Researcher: The target is a bacterial DUF2007 domain-containing protein: MNWRILAEDEQKVSEELVAVAVAYDDITAKLVQTYLIDHRVLTFTPEAPQVPLYPSIPQPIFIWVPLRKREEAVALLQELALNWAQEEAEEHA

The starting antibody Fv, numbered sequentially along each chain: VH: EVQLQQSGPVLVKPGASVKISCKASGYLLNFFIMHWVRQSNGKSLEWIGRIYLHKGETSYKHNFKDKASLTVDKSSSTAYMELHSLTSEDSAVYYCARITLAYWGQGTTLTVSS VL: QAVVTQESALTTSPGETVTLTCRSSTGAVTDDFFDNWVQEKPDHLFTGLIAGTDDRFPGVPARFSGSLIGDKAALTITGAQTEDEAIYFCALWIDELDVFGGGTKLTVL

Folding the sequences together gives this model.
Amino acid sequence: MNWRILAEDEQKVSEELVAVAVAYDDITAKLVQTYLIDHRVLTFTPEAPQVPLYPSIPQPIFIWVPLRKREEAVALLQELALNWAQEEAEEHA
Amino acid sequence: EVQLQQSGPVLVKPGASVKISCKASGYLLNFFIMHWVRQSNGKSLEWIGRIYLHKGETSYKHNFKDKASLTVDKSSSTAYMELHSLTSEDSAVYYCARITLAYWGQGTTLTVSS
Amino acid sequence: QAVVTQESALTTSPGETVTLTCRSSTGAVTDDFFDNWVQEKPDHLFTGLIAGTDDRFPGVPARFSGSLIGDKAALTITGAQTEDEAIYFCALWIDELDVFGGGTKLTVL
């Protein structure tokens, strides 16, 4: 998995939003964001994309949700992580 | 990239049951919800229900709870909708949709005629 | 029972900006309604445009944008093109169900 749930001390709050996860590539970030939206939790990302100075270096993409949805989002992401690990194990079976 | 291939058109008599398939392709698509929607001739869209493909959990609009049964075969990435006790009012084009409502199947025309 | 209401028809011209609206009988549309916009072209060709107010799906032209305007969800086409002639549906998340509007027939003359 090229993403993880942020620990409680990493879950920064800003303006009624909270960061709950981080991904290290755009495809993975989109999958995680889309999973939350599909389960009716809106997601937010940093402001407009910028061309990276070093495009070969992975950049963290923080996934923000409404603060009132923090607990629900973390539970959904925990389920996603378990399902992701199960799908990878079945590919090797 | 994401493709949904539905089973072909069906003509049946009132009282019958039918099973419509929707085969999904693409990486990790089992994590997402499959929605089912119908469109009657010249009418608006009706949301029927959804199934969470990984766990098989379902939710239905109230008027479809006894009409539709949603299932999934995870090994083939194929979702199914079974429609029961059909009447002419159930004649419509039935669609599967994924990734919220971004990607739609081609539709399955159901005709219920005596 | 929630009712989602859209304009039945709108007419625009190539290059013009047009805004379609989506209203809920239950009250003002907010981000929690997860407004989705879907385009139907001839021969039952359905394509999603927008999820969750303003998140455009991959491959959707930039002239399509979503927003909340007053109490309604809105789809704006900035610089309409002749191929944008279609029926546009909104869907709102209400009481744990997806509820479709009646669709807006957009004519581009």

Modeller: All structures and binding effects here are computed, not measured.

Researcher: Tell me if VH Y52T compromises binding.

Modeller: No, predicted binding is intact, and the baseline stays. The tyrosine in CDR-H2 hydrogen-bonds to target Y35 and N83. Threonine makes no lasting contact, suggesting those bonds contribute little.

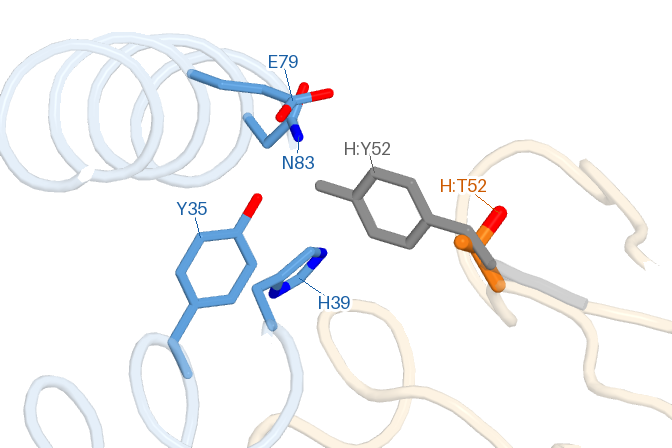
VH Y52T with target Y35 and N83, showing the old side chain in gray, the new in orange and target residues in blue. In every panel, a dashed line is a polar contact in that particular model; the discussion ignores those that don't recur across predictions.

Researcher: Is VH F32I worth synthesizing for tighter binding?

Modeller: No, it is predicted to bind worse. This CDR-H1 ring rests against target helix residues L31, T34, Y35 and D38. Isoleucine cannot be placed reliably, so lost packing is only a plausible explanation.

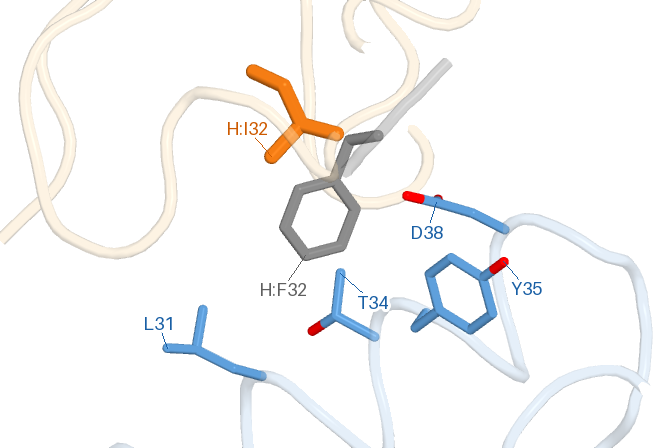
VH F32I with target L31, T34, Y35 and D38.

Researcher: Give me a call on VH T100I/VL D55K: keep, cut, or indifferent?

Modeller: Keep; predicted binding improves, making this the baseline. In CDR-H3, isoleucine retains threonine's contact with target I37 and trades a backbone hydrogen bond to D38 for packing against D38 and R40. In CDR-L2, aspartate only grazes target I37, whereas lysine hydrogen-bonds to the T43 backbone. Either mutation could be responsible.

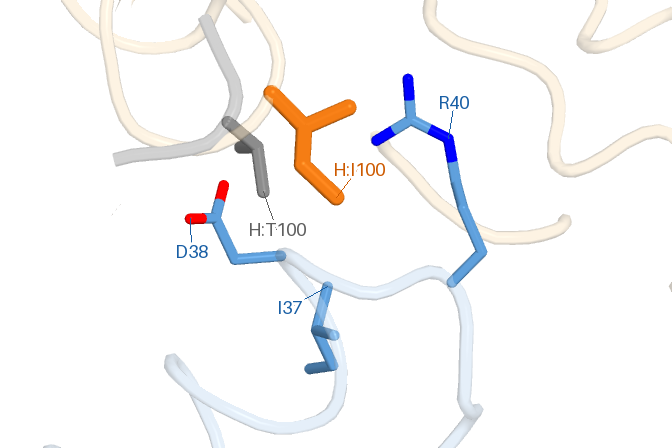
VH T100I with target I37, D38 and R40.

Researcher: Does VH I33V compromise binding?

Modeller: Yes, modelled binding weakens. Both CDR-H1 residues lie against target D38 and bond to it through their backbone, so the contacts don't explain the loss.

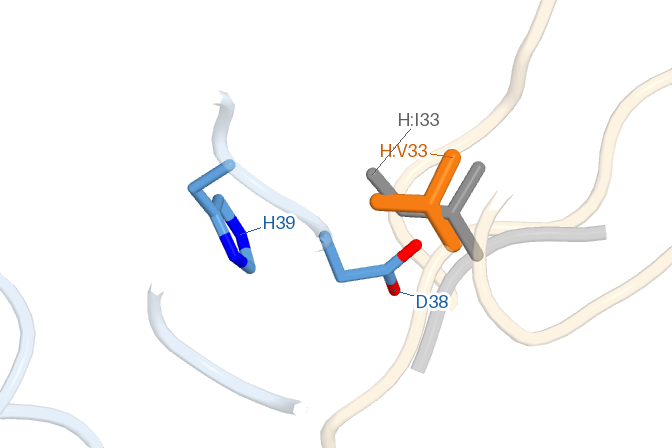
VH I33V with target D38 and H39.

Researcher: Is the VH Y52I mutant worth making?

Modeller: Yes, it is expected to bind better and becomes the baseline. By now the tyrosine has no stable target contact, and isoleucine merely brushes target H39. Neither contact pattern accounts for the gain.

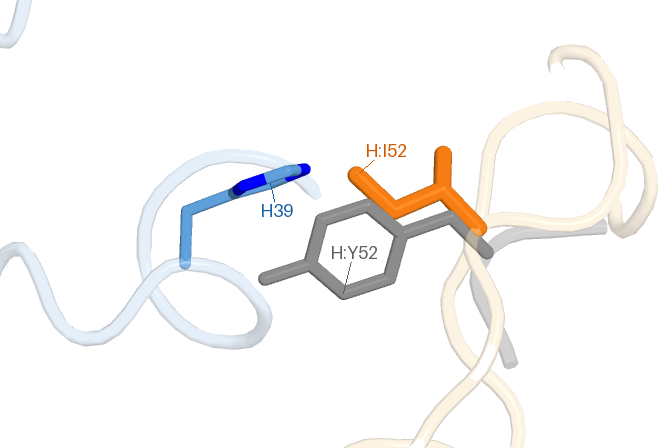
VH Y52I with target H39.

Researcher: Keep or cut VH F31L/M34V?

Modeller: Keep both; computed binding improves. In CDR-H1, leucine preserves the ring's packing against target L80, N83 and E87 but loses Y35 and W84. VH position 34 makes no steady contact either way. Nearby, VH Y27 gains a hydrogen bond to target E88, and VH L28 reaches target E87 and E88, though some packing is lost elsewhere. The loop may sit better along this helix, but neither mutation can be credited alone.

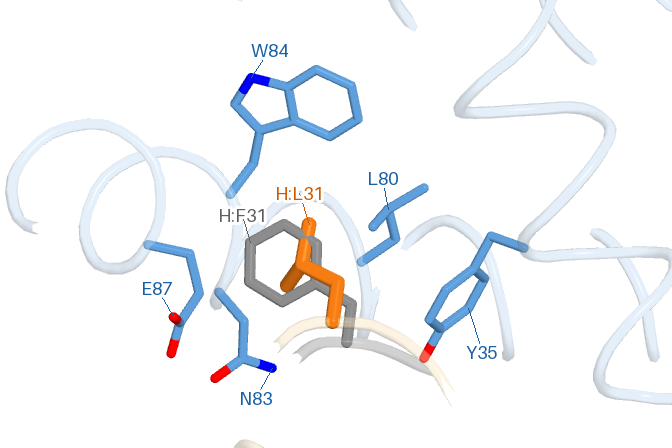
VH F31L with target Y35, L80, N83, W84 and E87.

Researcher: Tell me if VH L28R/F32L hurts binding.

Modeller: Yes, predicted binding suffers. VH L28, in CDR-H1, lies against target W84, E87 and E88. Arginine instead contacts target L31 and W84, bonding to the latter's backbone. At VH 32, the ring's packing against target L31, T34 and Y35 gives way to glancing contact with T34 and D38. VH Y27 also loses its bond to target E88. Both mutations may contribute.

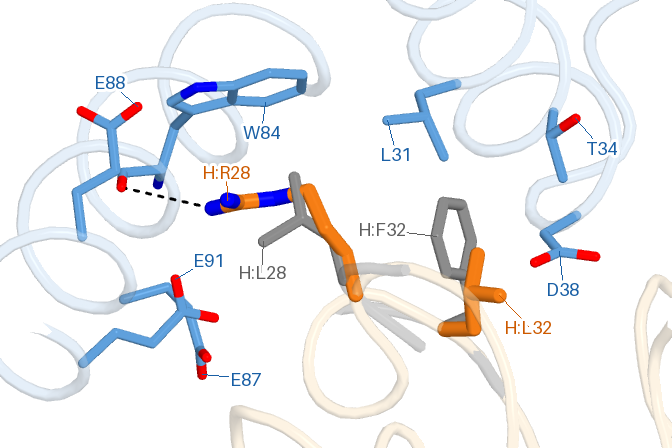
VH L28R/F32L with target L31, T34, W84, E87 and E88.

Researcher: Would VL K55Q be worth synthesizing?

Modeller: Probably not; modelled binding is about the same, so lysine stays. Glutamine keeps the hydrogen bond to the target's T43 backbone and adds contact with L42, suggesting the positive charge is dispensable.

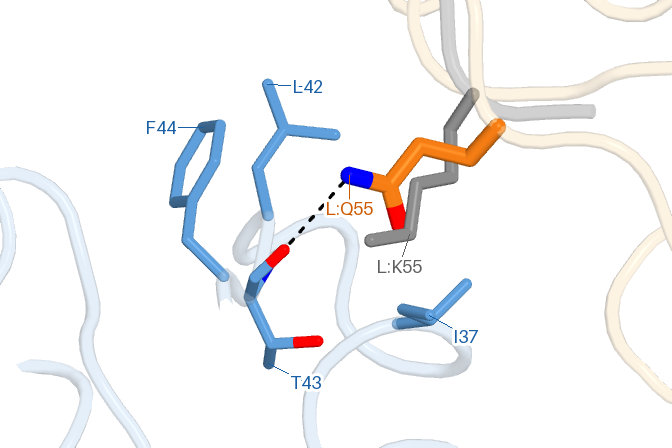
VL K55Q with target L42 and T43.

Researcher: What's your call on VH H54E?

Modeller: Cut; predicted binding worsens. The CDR-H2 histidine both touches and hydrogen-bonds to target N83. Glutamate keeps only the packing and brings negative charge near target E87, which probably repels it. VL K55 also loses its bond to target T43.

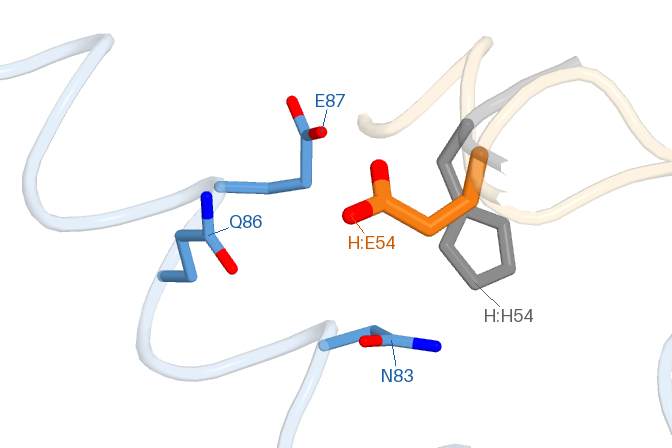
VH H54E with target N83, Q86 and E87.

Researcher: Does VH I99V compromise binding?

Modeller: It doesn't; it is predicted to strengthen it, and joins the baseline. Isoleucine in CDR-H3 contacts target T34, while valine meets both T34 and I37. Framework VH K74 gains a salt bridge to target E90, although VH H54 loses its bond to target N83. The smaller side chain may let the interface settle differently.

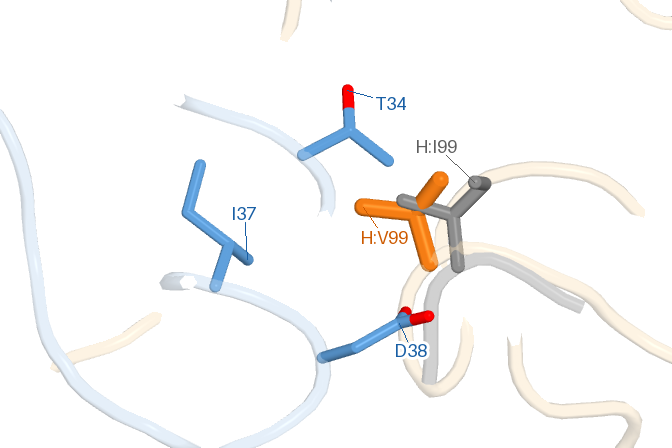
VH I99V with target T34, I37 and D38.

Researcher: Is VH F32L worth making on its own?

Modeller: No, expected binding is weaker. Leucine retains target L31 and T34 but misses Y35, whose aromatic ring may pair better with phenylalanine.

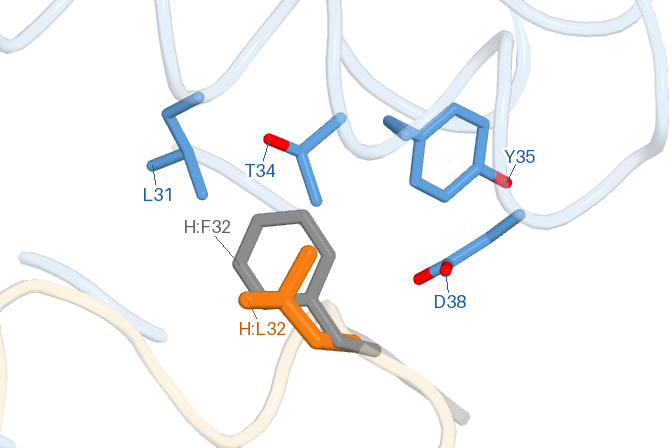
VH F32L with target L31, T34 and Y35.

Researcher: VL G52M/D98W: keep, cut, or indifferent?

Modeller: Cut; computed binding is far worse. In CDR-L2, glycine scarcely reaches target L42, while methionine presses against I37 and L42. In CDR-L3, tryptophan forfeits aspartate's salt bridge to target R40 and finds no lasting contact. Losing that charge pair is a likely cause, but added bulk at the glycine could also hurt.

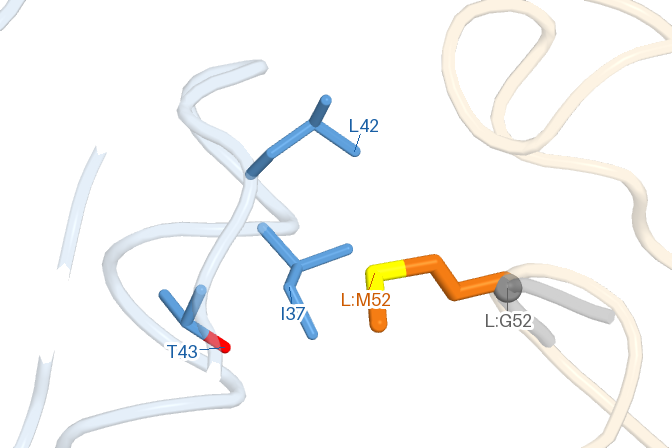
VL G52M with target I37, L42 and T43, the old binder overlaid on the new pose.

Researcher: Tell me if VH L28R/VL E96N compromises binding.

Modeller: Yes, predicted binding falls sharply. Arginine again lies against target L31 and W84, giving up leucine's packing with E87 and E88 and its backbone hydrogen bond to E91. The VH Y27 bond to target E88 and the VH K74 salt bridge to target E87 also go. VL position 96 has no steady contact either way, which points toward arginine without proving it.

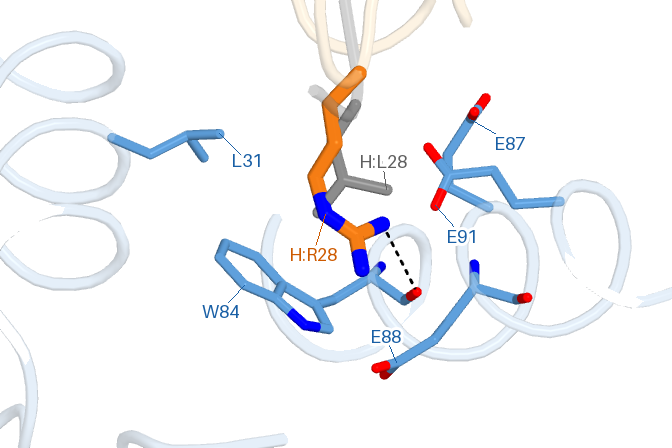
VH L28R with target L31, W84, E87, E88 and E91.

Researcher: Is the VH L28N/VL F34D mutant worth synthesizing?

Modeller: No, it is expected to bind much worse. The polar asparagine holds none of leucine's contacts. In CDR-L1, phenylalanine lies against target R40 and L42; aspartate forms a salt bridge with R40 but leaves L42. The new charge pair apparently cannot offset the losses, though each mutation's share is unknown.

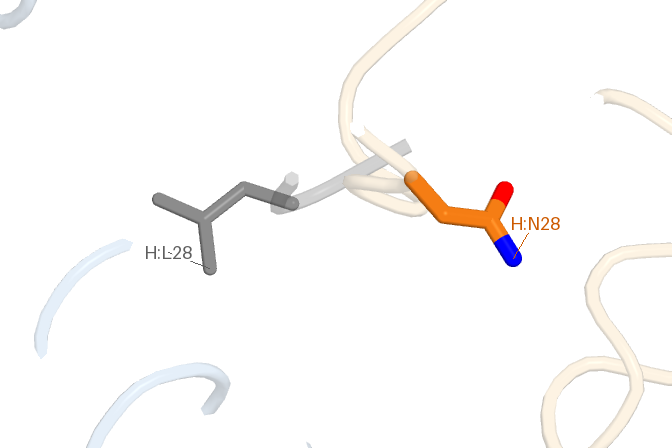
VH L28N, the old binder overlaid on the new pose, with no target residue near enough to draw.

Researcher: Give me a call on VH F32L/H54R.

Modeller: Cut; modelled binding drops steeply. Where histidine only rests against target N83, arginine adds hydrogen bonds to N83 and Q86 and a salt bridge to E87. But leucine just skims target T34 and D38, losing the ring's packing, and VH I33 loses its backbone bond to target D38. VH F32L is unfavorable alone, while arginine's own effect remains unresolved.

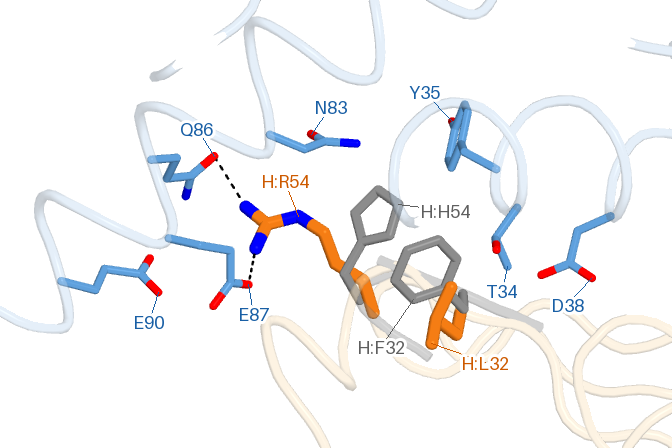
VH F32L/H54R with target T34, Y35, D38, N83, Q86 and E87.

Researcher: Does VH I33N compromise binding?

Modeller: Yes, predicted binding declines. Asparagine still touches target D38 and hydrogen-bonds to D38 and H39, in place of isoleucine's backbone bond. Since valine also fares worse, isoleucine's particular size and nonpolar shape may support the loop.

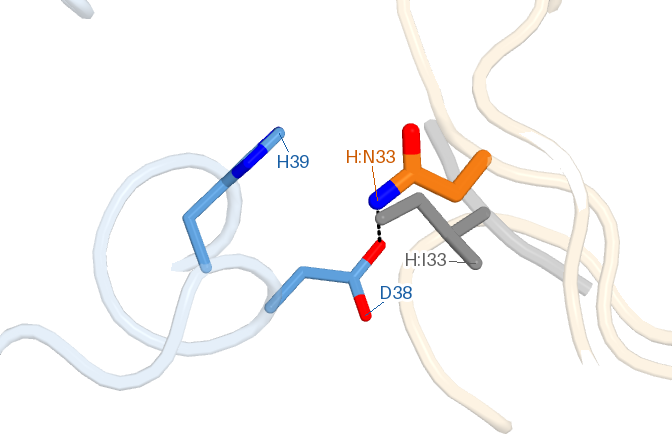
VH I33N with target D38 and H39.

Researcher: Is VL F34I worth making for tighter binding?

Modeller: Probably not; computed binding looks unchanged, so phenylalanine stays. Isoleucine gives up the contacts with target R40 and L42, while VL D35 gains a salt bridge to target R40 that may compensate.

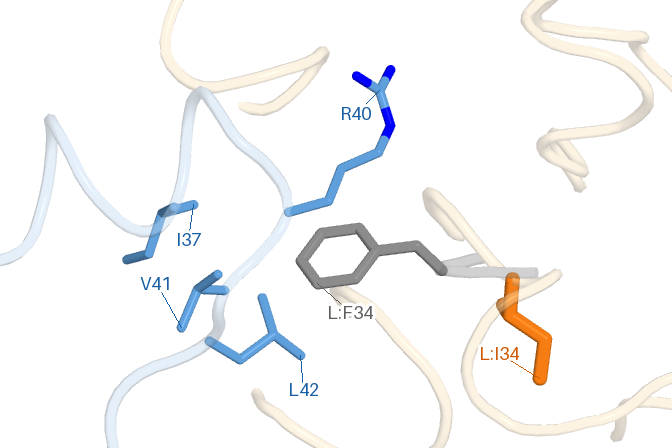
VL F34I with target R40, V41 and L42.

Researcher: Which design is best overall?

Modeller: The baseline carrying VH F31L/M34V/Y52I/I99V/T100I and VL D55K. It is predicted to bind far better than the start, with a confidently modelled interface.

Its sequence is: VH: EVQLQQSGPVLVKPGASVKISCKASGYLLNLFIVHWVRQSNGKSLEWIGRIILHKGETSYKHNFKDKASLTVDKSSSTAYMELHSLTSEDSAVYYCARVILAYWGQGTTLTVSS VL: QAVVTQESALTTSPGETVTLTCRSSTGAVTDDFFDNWVQEKPDHLFTGLIAGTDKRFPGVPARFSGSLIGDKAALTITGAQTEDEAIYFCALWIDELDVFGGGTKLTVL

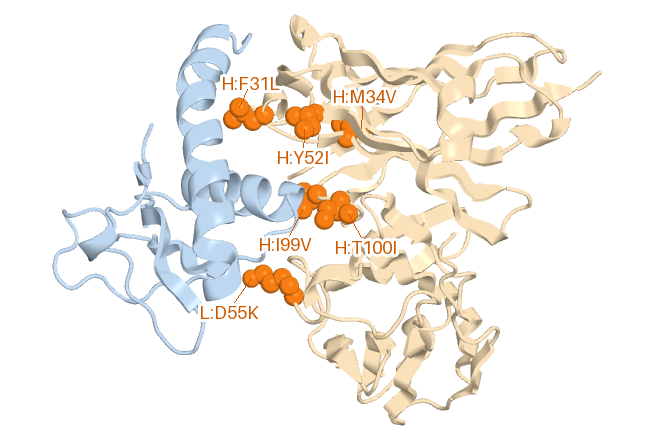
The final complex, with the target pale blue, the binder pale orange and side chains that differ from the start as orange spheres.

Researcher: What does this target want from a binder?

Modeller: The predictions favor well-fitted nonpolar side chains along its helices. That means an aromatic ring at VH 32 against target L31, T34 and Y35, isoleucine at VH 33 beside target D38, and the smaller valine at VH 99 against target T34 and I37. Leucines at VH 28 and 31 cover the surface around target W84 and E87, though their support comes from paired mutations. Isoleucine is also preferred at VH 52, despite little contact.

Around that packing, the favored design matches charges: VH K55 with target E79, VH K74 with target E87 and E90, VL D32 with target R68 and K69, and VL D98 with target R40. VH I100, VL F34 and VL W93 flank that same arginine, while lysine or glutamine at VL 55 can bond to the target's T43 backbone.

The predictions argue against leucine or isoleucine at VH 32, valine or asparagine at VH 33, and an acid at VH 54. Less certainly, they discourage polar or charged replacements for VH L28, and combining bulk at VL 52 with loss of VL D98. Extra hydrogen bonds or salt bridges do not reliably make up for disturbed packing.